A protein surface that mixes amides, charged groups and exposed aromatic rings poses a chemical problem: a binder must replace the hydrogen bonds that polar groups make with water while also covering the nonpolar patches between them. The target here was such a surface on a cathepsin propeptide inhibitor domain-containing protein from Panagrolaimus, and the binder was a nanobody (VHH). Every structure and every statement about binding below came from computation, and none from experiment.

Target sequence: MSNDHKNDKEWQDYKQKFDKSYPDEETEKQRYQIYKKNVEENETHNKRFEDGKETYQRGINQFTDKEPHEVC

Starting nanobody: DVQLVESGGGLVQPGGSLRLSCAASGDTFGIDTMGWYRQAPGKQRELVATITYGGTIEYADSVKGRFTISRDNAKNTVYLQMNSLRPEDTAVYYCNATPLGRPPYNAIYWGQGTLVTVSS

Nanobody residues were numbered sequentially along the chain, not by an antibody scheme. Each candidate was compared with the incumbent, the best design up to that point. The first incumbent was the starting nanobody, which had no reliably modelled position on the target, so none of its residues had contacts that could be assigned.

Candidate 1 carried Y105R+N106A in CDR3, the nanobody's third hypervariable loop, replacing an aromatic ring with a positive charge and an amide with a methyl group. Predicted affinity decreased. The binding mode remained uncertain, leaving no contacts to explain the loss.

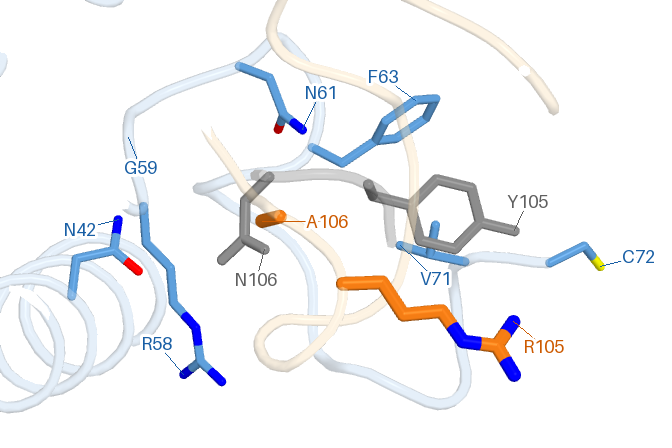
Y105R+N106A near target N42, R58, G59, N61 and F63, with old side chains in gray, new ones in orange and target residues in blue. The close-ups each come from a single predicted structure, whose polar contacts are dashed; a bond that most other predictions lack is treated as absent in the text.

Candidate 2, A107G+I108T, altered the next two loop positions and was predicted to weaken binding. It too lacked a dependable pose. Both changes removed nonpolar surface and glycine adds flexibility, although either explanation was conjecture.

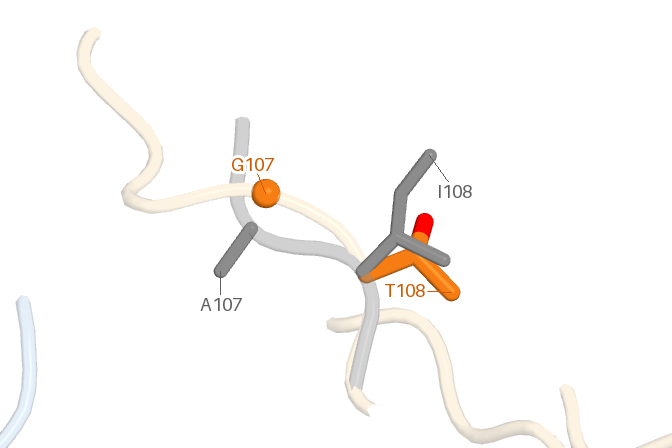
A107G+I108T, with the old binder laid onto the new pose and no target residue near enough to be drawn.

Candidate 3, Y105F+I108F, removed the tyrosine hydroxyl and exchanged a branched aliphatic side chain for a ring. The pair was predicted to be harmful, and the two phenylalanines did not produce a settled complex.

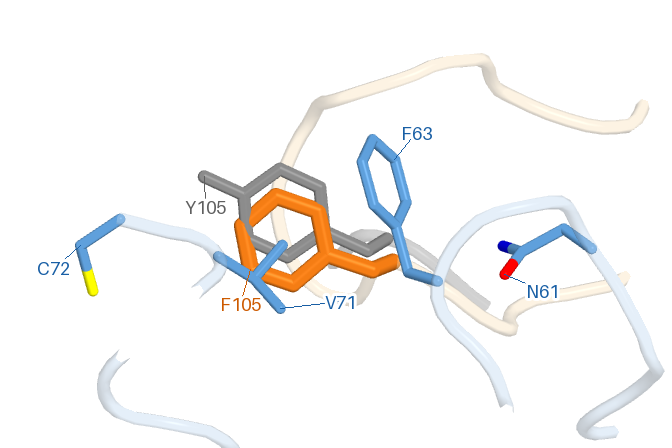
Y105F with target N61, F63, V71 and C72.

Candidate 4 had the single change Y109M, which put a flexible thioether in place of a ring late in CDR3. The result was a predicted loss. It could be assigned to this position, though not to any interaction, since the placement was still unresolved.

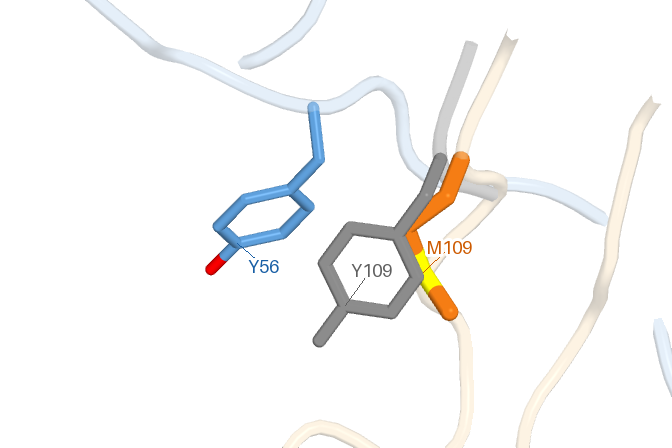
Y109M beside target Y56.

In candidate 5, G101S+Y109S placed serines at a flexible glycine and at the same tyrosine. Predicted affinity fell, again with no trustworthy interface to show why.

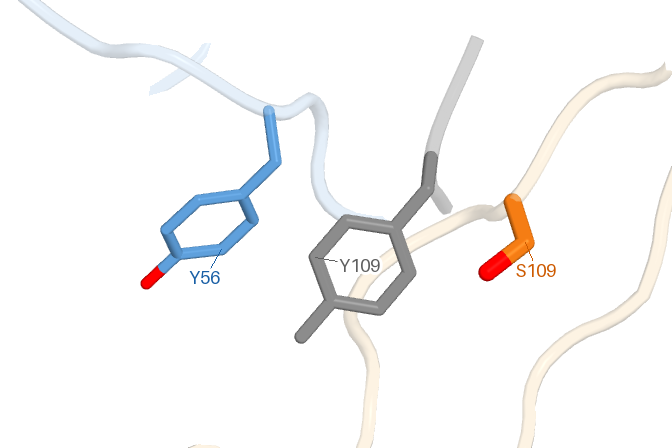
Y109S beside target Y56.

Candidate 6, Y105L+A107M, introduced two nonpolar, nonaromatic side chains into CDR3. It was predicted to weaken binding. These aliphatic groups were not enough to define a position on the target.

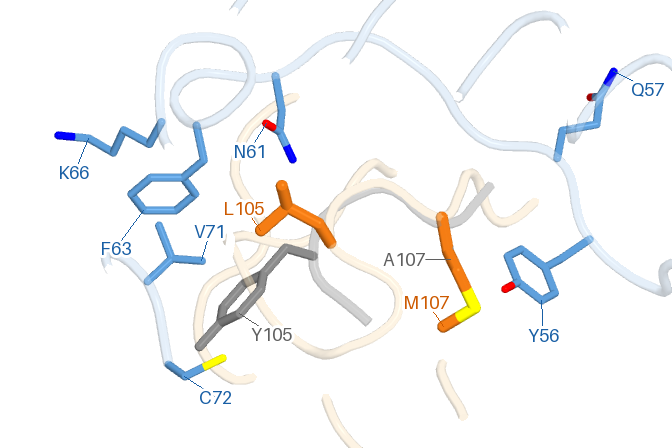
Y105L+A107M with target Y56, Q57, N61, F63, K66, V71 and C72.

Candidate 7, N106F+Y109E, turned a loop amide into a ring and a loop ring into an acid. This combination was predicted to be harmful. No credible pose emerged, and the two effects could not be separated.

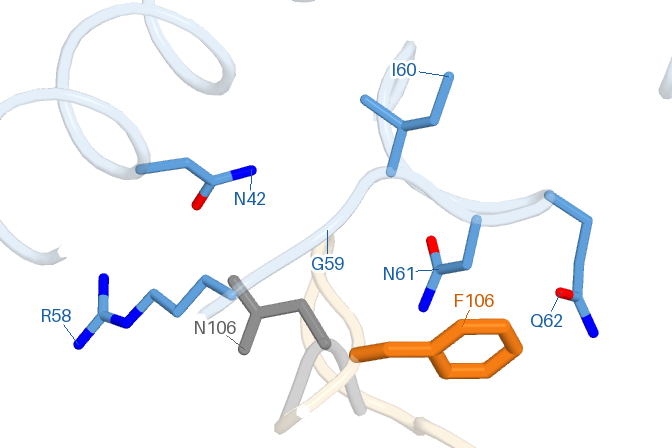
N106F with target N42, R58 and G59 through Q62.

Candidate 8, Y109W, enlarged the ring at position 109. The change was predicted to be harmless, with no clear gain, and the starting nanobody remained the incumbent. W109 lay against target Y56. Because methionine alone had brought a predicted loss here, the result suggested a preference for an aromatic side chain.

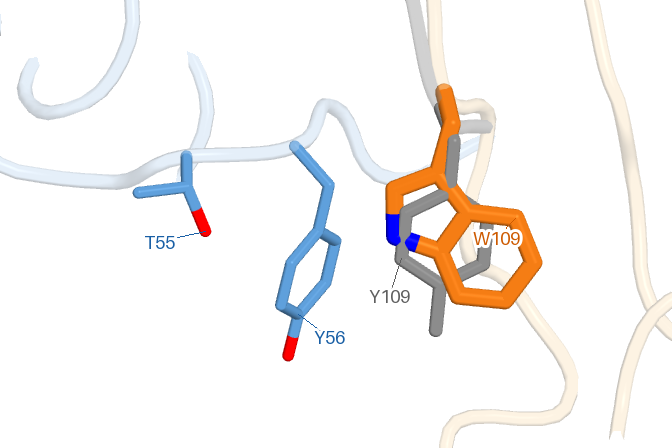
Y109W with target T55 and Y56.

Candidate 9 combined T52S in CDR2 with I108S in CDR3, shrinking two residues that had no assignable partners. Predicted affinity increased, and this design became the incumbent. S52 made no persistent contact with the target, whereas the backbone of S108 hydrogen-bonded to the backbone of Q57, in a short target strand spanning Q57 to G59. That bond did not involve the serine side chain, so the contacts did not reveal which change mattered. CDR3 now had a defined position, with nanobody A107 and Y109 both against target Y56.

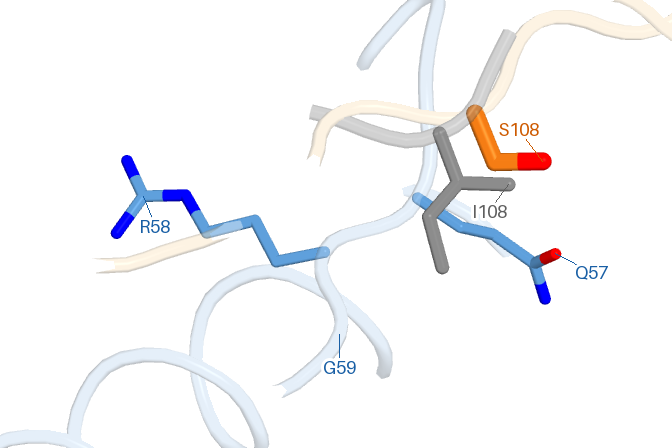
I108S with target Q57, R58 and G59.

Candidate 10 carried P103Y+Y105P. Nanobody P103 had rested on target F63 and V71. Y105 had lain against target Y56 and R58, with a hydrogen bond to Y56 and another from its backbone to N61. The outcome was a large predicted loss, and the defined pose disappeared. Proline has neither an aromatic ring nor a backbone NH and may have disrupted the hold at 105, although the bulkier residue at 103 could also have contributed.

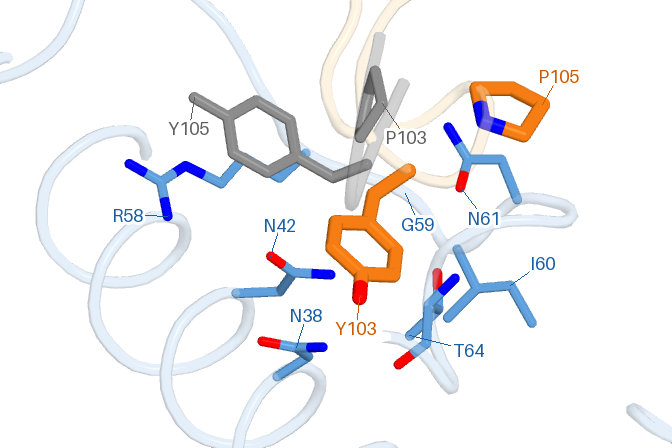
P103Y+Y105P laid onto the earlier design's pose, with target N38, N42, R58 through N61, and T64.

Candidate 11, Y105A+A107S, truncated the same tyrosine and added a hydroxyl to the alanine that touched target Y56. It was predicted to weaken binding greatly. The nanobody could no longer be placed reliably. Alanine could in principle retain the backbone bond at 105, which pointed to the missing ring, the added polarity at 107, or both.

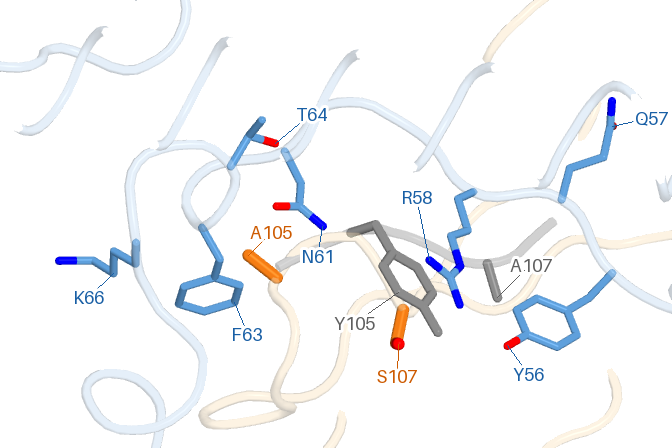
Y105A+A107S with target Y56, Q57, R58, N61, F63, T64 and K66.

Candidate 12, Y105I+Y109E, replaced two nanobody tyrosines that both contacted target Y56, the first also covering R58. Predicted affinity decreased sharply, and no stable arrangement was found. Isoleucine lacks the flat face that can lie along an arginine, and glutamate is a poor partner for the face of a ring. Both were plausible causes, but neither change was tested alone.

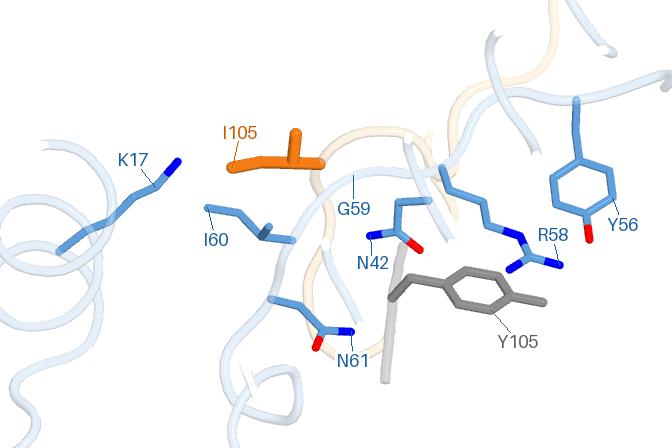
Y105I laid onto the earlier design's pose, with target K17, N42, Y56 and R58 through N61.

Candidate 13, P103L+A107I, put larger aliphatic residues where proline had met target F63 and V71 and alanine had met target Y56. The pair was predicted to be helpful and was carried forward. I107 remained against Y56, while L103 gave up the proline's packing and formed a backbone hydrogen bond to target N61.

The surrounding contacts also shifted. Nanobody R102 lost its backbone bond to N61, instead lying on target F63 and hydrogen-bonding to the backbone of V71, and framework D1 gained a hydrogen bond to target T55. Nanobody P104 left target N38, and Y105 lost its hydrogen bond to Y56, which was therefore apparently dispensable. The predicted gain may have come from fuller coverage of Y56 or from a loop reseated once the proline was gone.

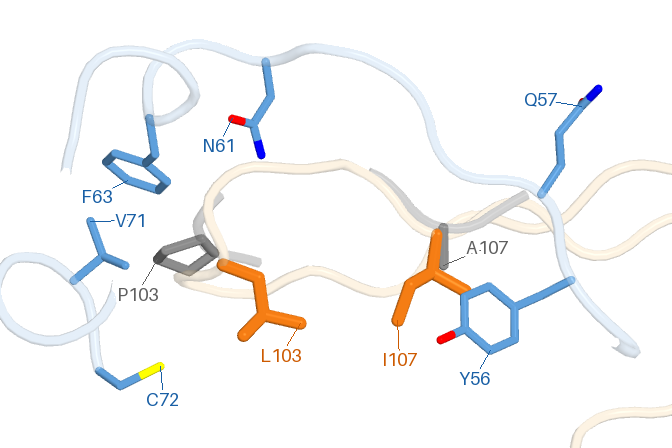
P103L+A107I with target Y56, Q57, N61, F63, V71 and C72.

Candidate 14, S108I, restored the original residue at a position where serine had contributed only a main-chain bond to target Q57. This single change was predicted to strengthen binding greatly, and it gave a new incumbent. I108 kept the bond and also packed against Q57. A β-branched side chain favors an extended backbone and can cover the methylene groups of glutamine, so it probably supported the pairing in both ways. Serine was thus not needed in this background. Since the starting nanobody also had I108, its value presumably depended on the other changes.

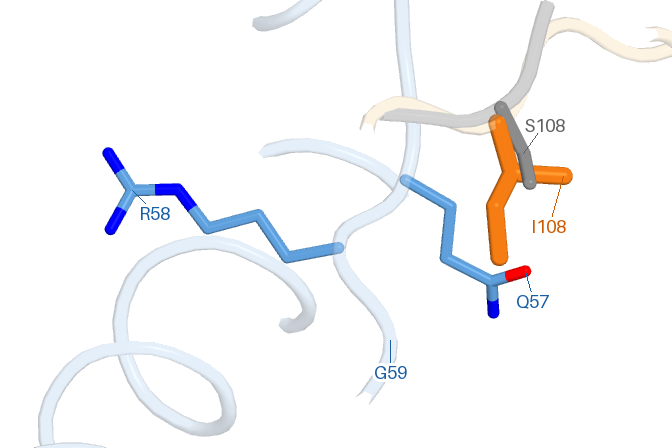
S108I with target Q57, R58 and G59.

Candidate 15 carried P104L+N106H. Nanobody P104 had touched target V71 and made a backbone hydrogen bond to T64. N106 had paired its backbone with that of target G59, and had both packed against and hydrogen-bonded to N61. The result was a predicted loss, and the incumbent stood. L104 kept the T64 bond and spread over target F63, K66, E67, P68 and V71. H106 kept the backbone pairing and touched G59 and N61, but lacked the hydrogen bond to N61. The broader contact apparently failed to compensate for that bond, for the rigidity of proline, or for both.

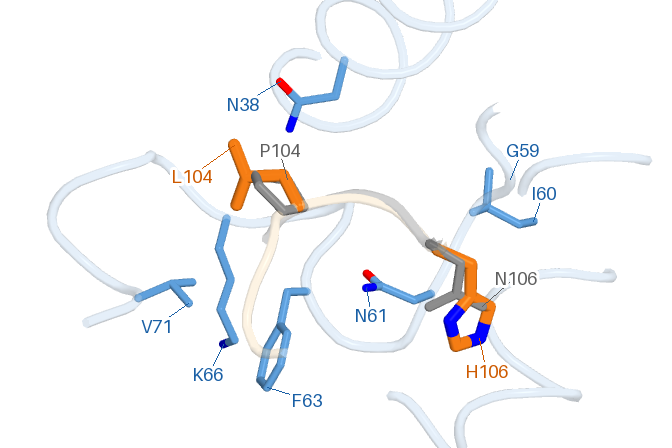
P104L+N106H with target N38, G59, I60, N61, F63, K66 and V71.

Candidate 16, T98I+G101T, altered the early part of CDR3, where T98 had no lasting target contact and G101 only grazed target F63. Predicted affinity increased, and both changes were kept. I98 likewise made no lasting contact, and T101 merely brushed target N61 and F63. The contacts did not account for the improvement, although two β-branched residues might have restricted the loop's motion.

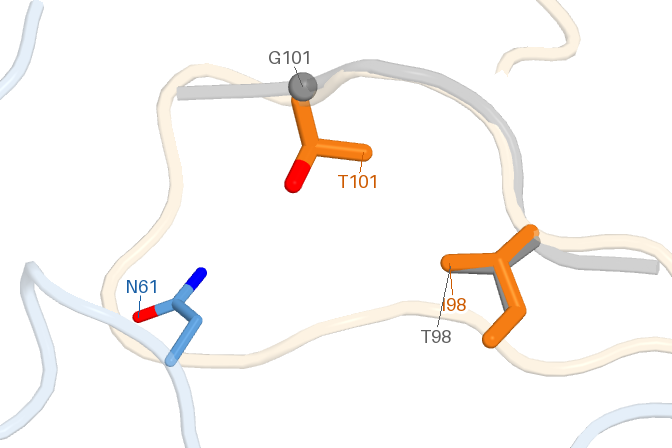
T98I+G101T near target N61.

Candidate 16 was the best design overall. It differed from the starting nanobody by T52S+T98I+G101T+P103L+A107I, had a confidently modelled interface, and showed a large predicted gain over the start.

Final nanobody: DVQLVESGGGLVQPGGSLRLSCAASGDTFGIDTMGWYRQAPGKQRELVATISYGGTIEYADSVKGRFTISRDNAKNTVYLQMNSLRPEDTAVYYCNAIPLTRLPYNIIYWGQGTLVTVSS

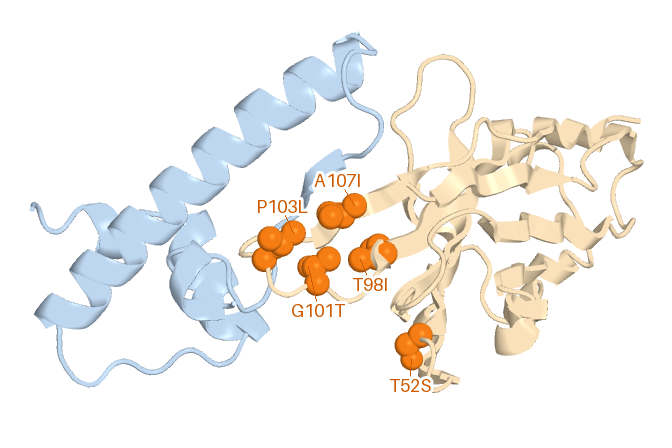
The final complex, with the target in pale blue, the nanobody in pale orange and side chains that differ from the start as orange spheres.

Taken together, the predictions favored a CDR3 that ran along the target's short strand and was held largely through its main chain. Nanobody N106 and I108 paired with the backbones of target G59 and Q57, the backbones of L103 and Y105 bonded to target N61, and that of P104 bonded to T64. In the final model, P104 also touched target N38. From the framework, D1 hydrogen-bonded to target T55, and W110 lay on F49 and bonded to Q57, although neither position was varied.

Among side chains, the clearest predicted preferences were isoleucine over serine at 108, against target Q57, and an aromatic ring at 109, against Y56. Evidence from paired changes further favored tyrosine at 105 over target R58, asparagine at 106 for its bond to N61, a branched nonpolar residue at 107 on Y56, and leucine followed by proline at 103 and 104. The predictions argued against removing the rings at 105 or 109, placing small polar or acidic groups against Y56, and trading a specific hydrogen bond for a wider area of contact.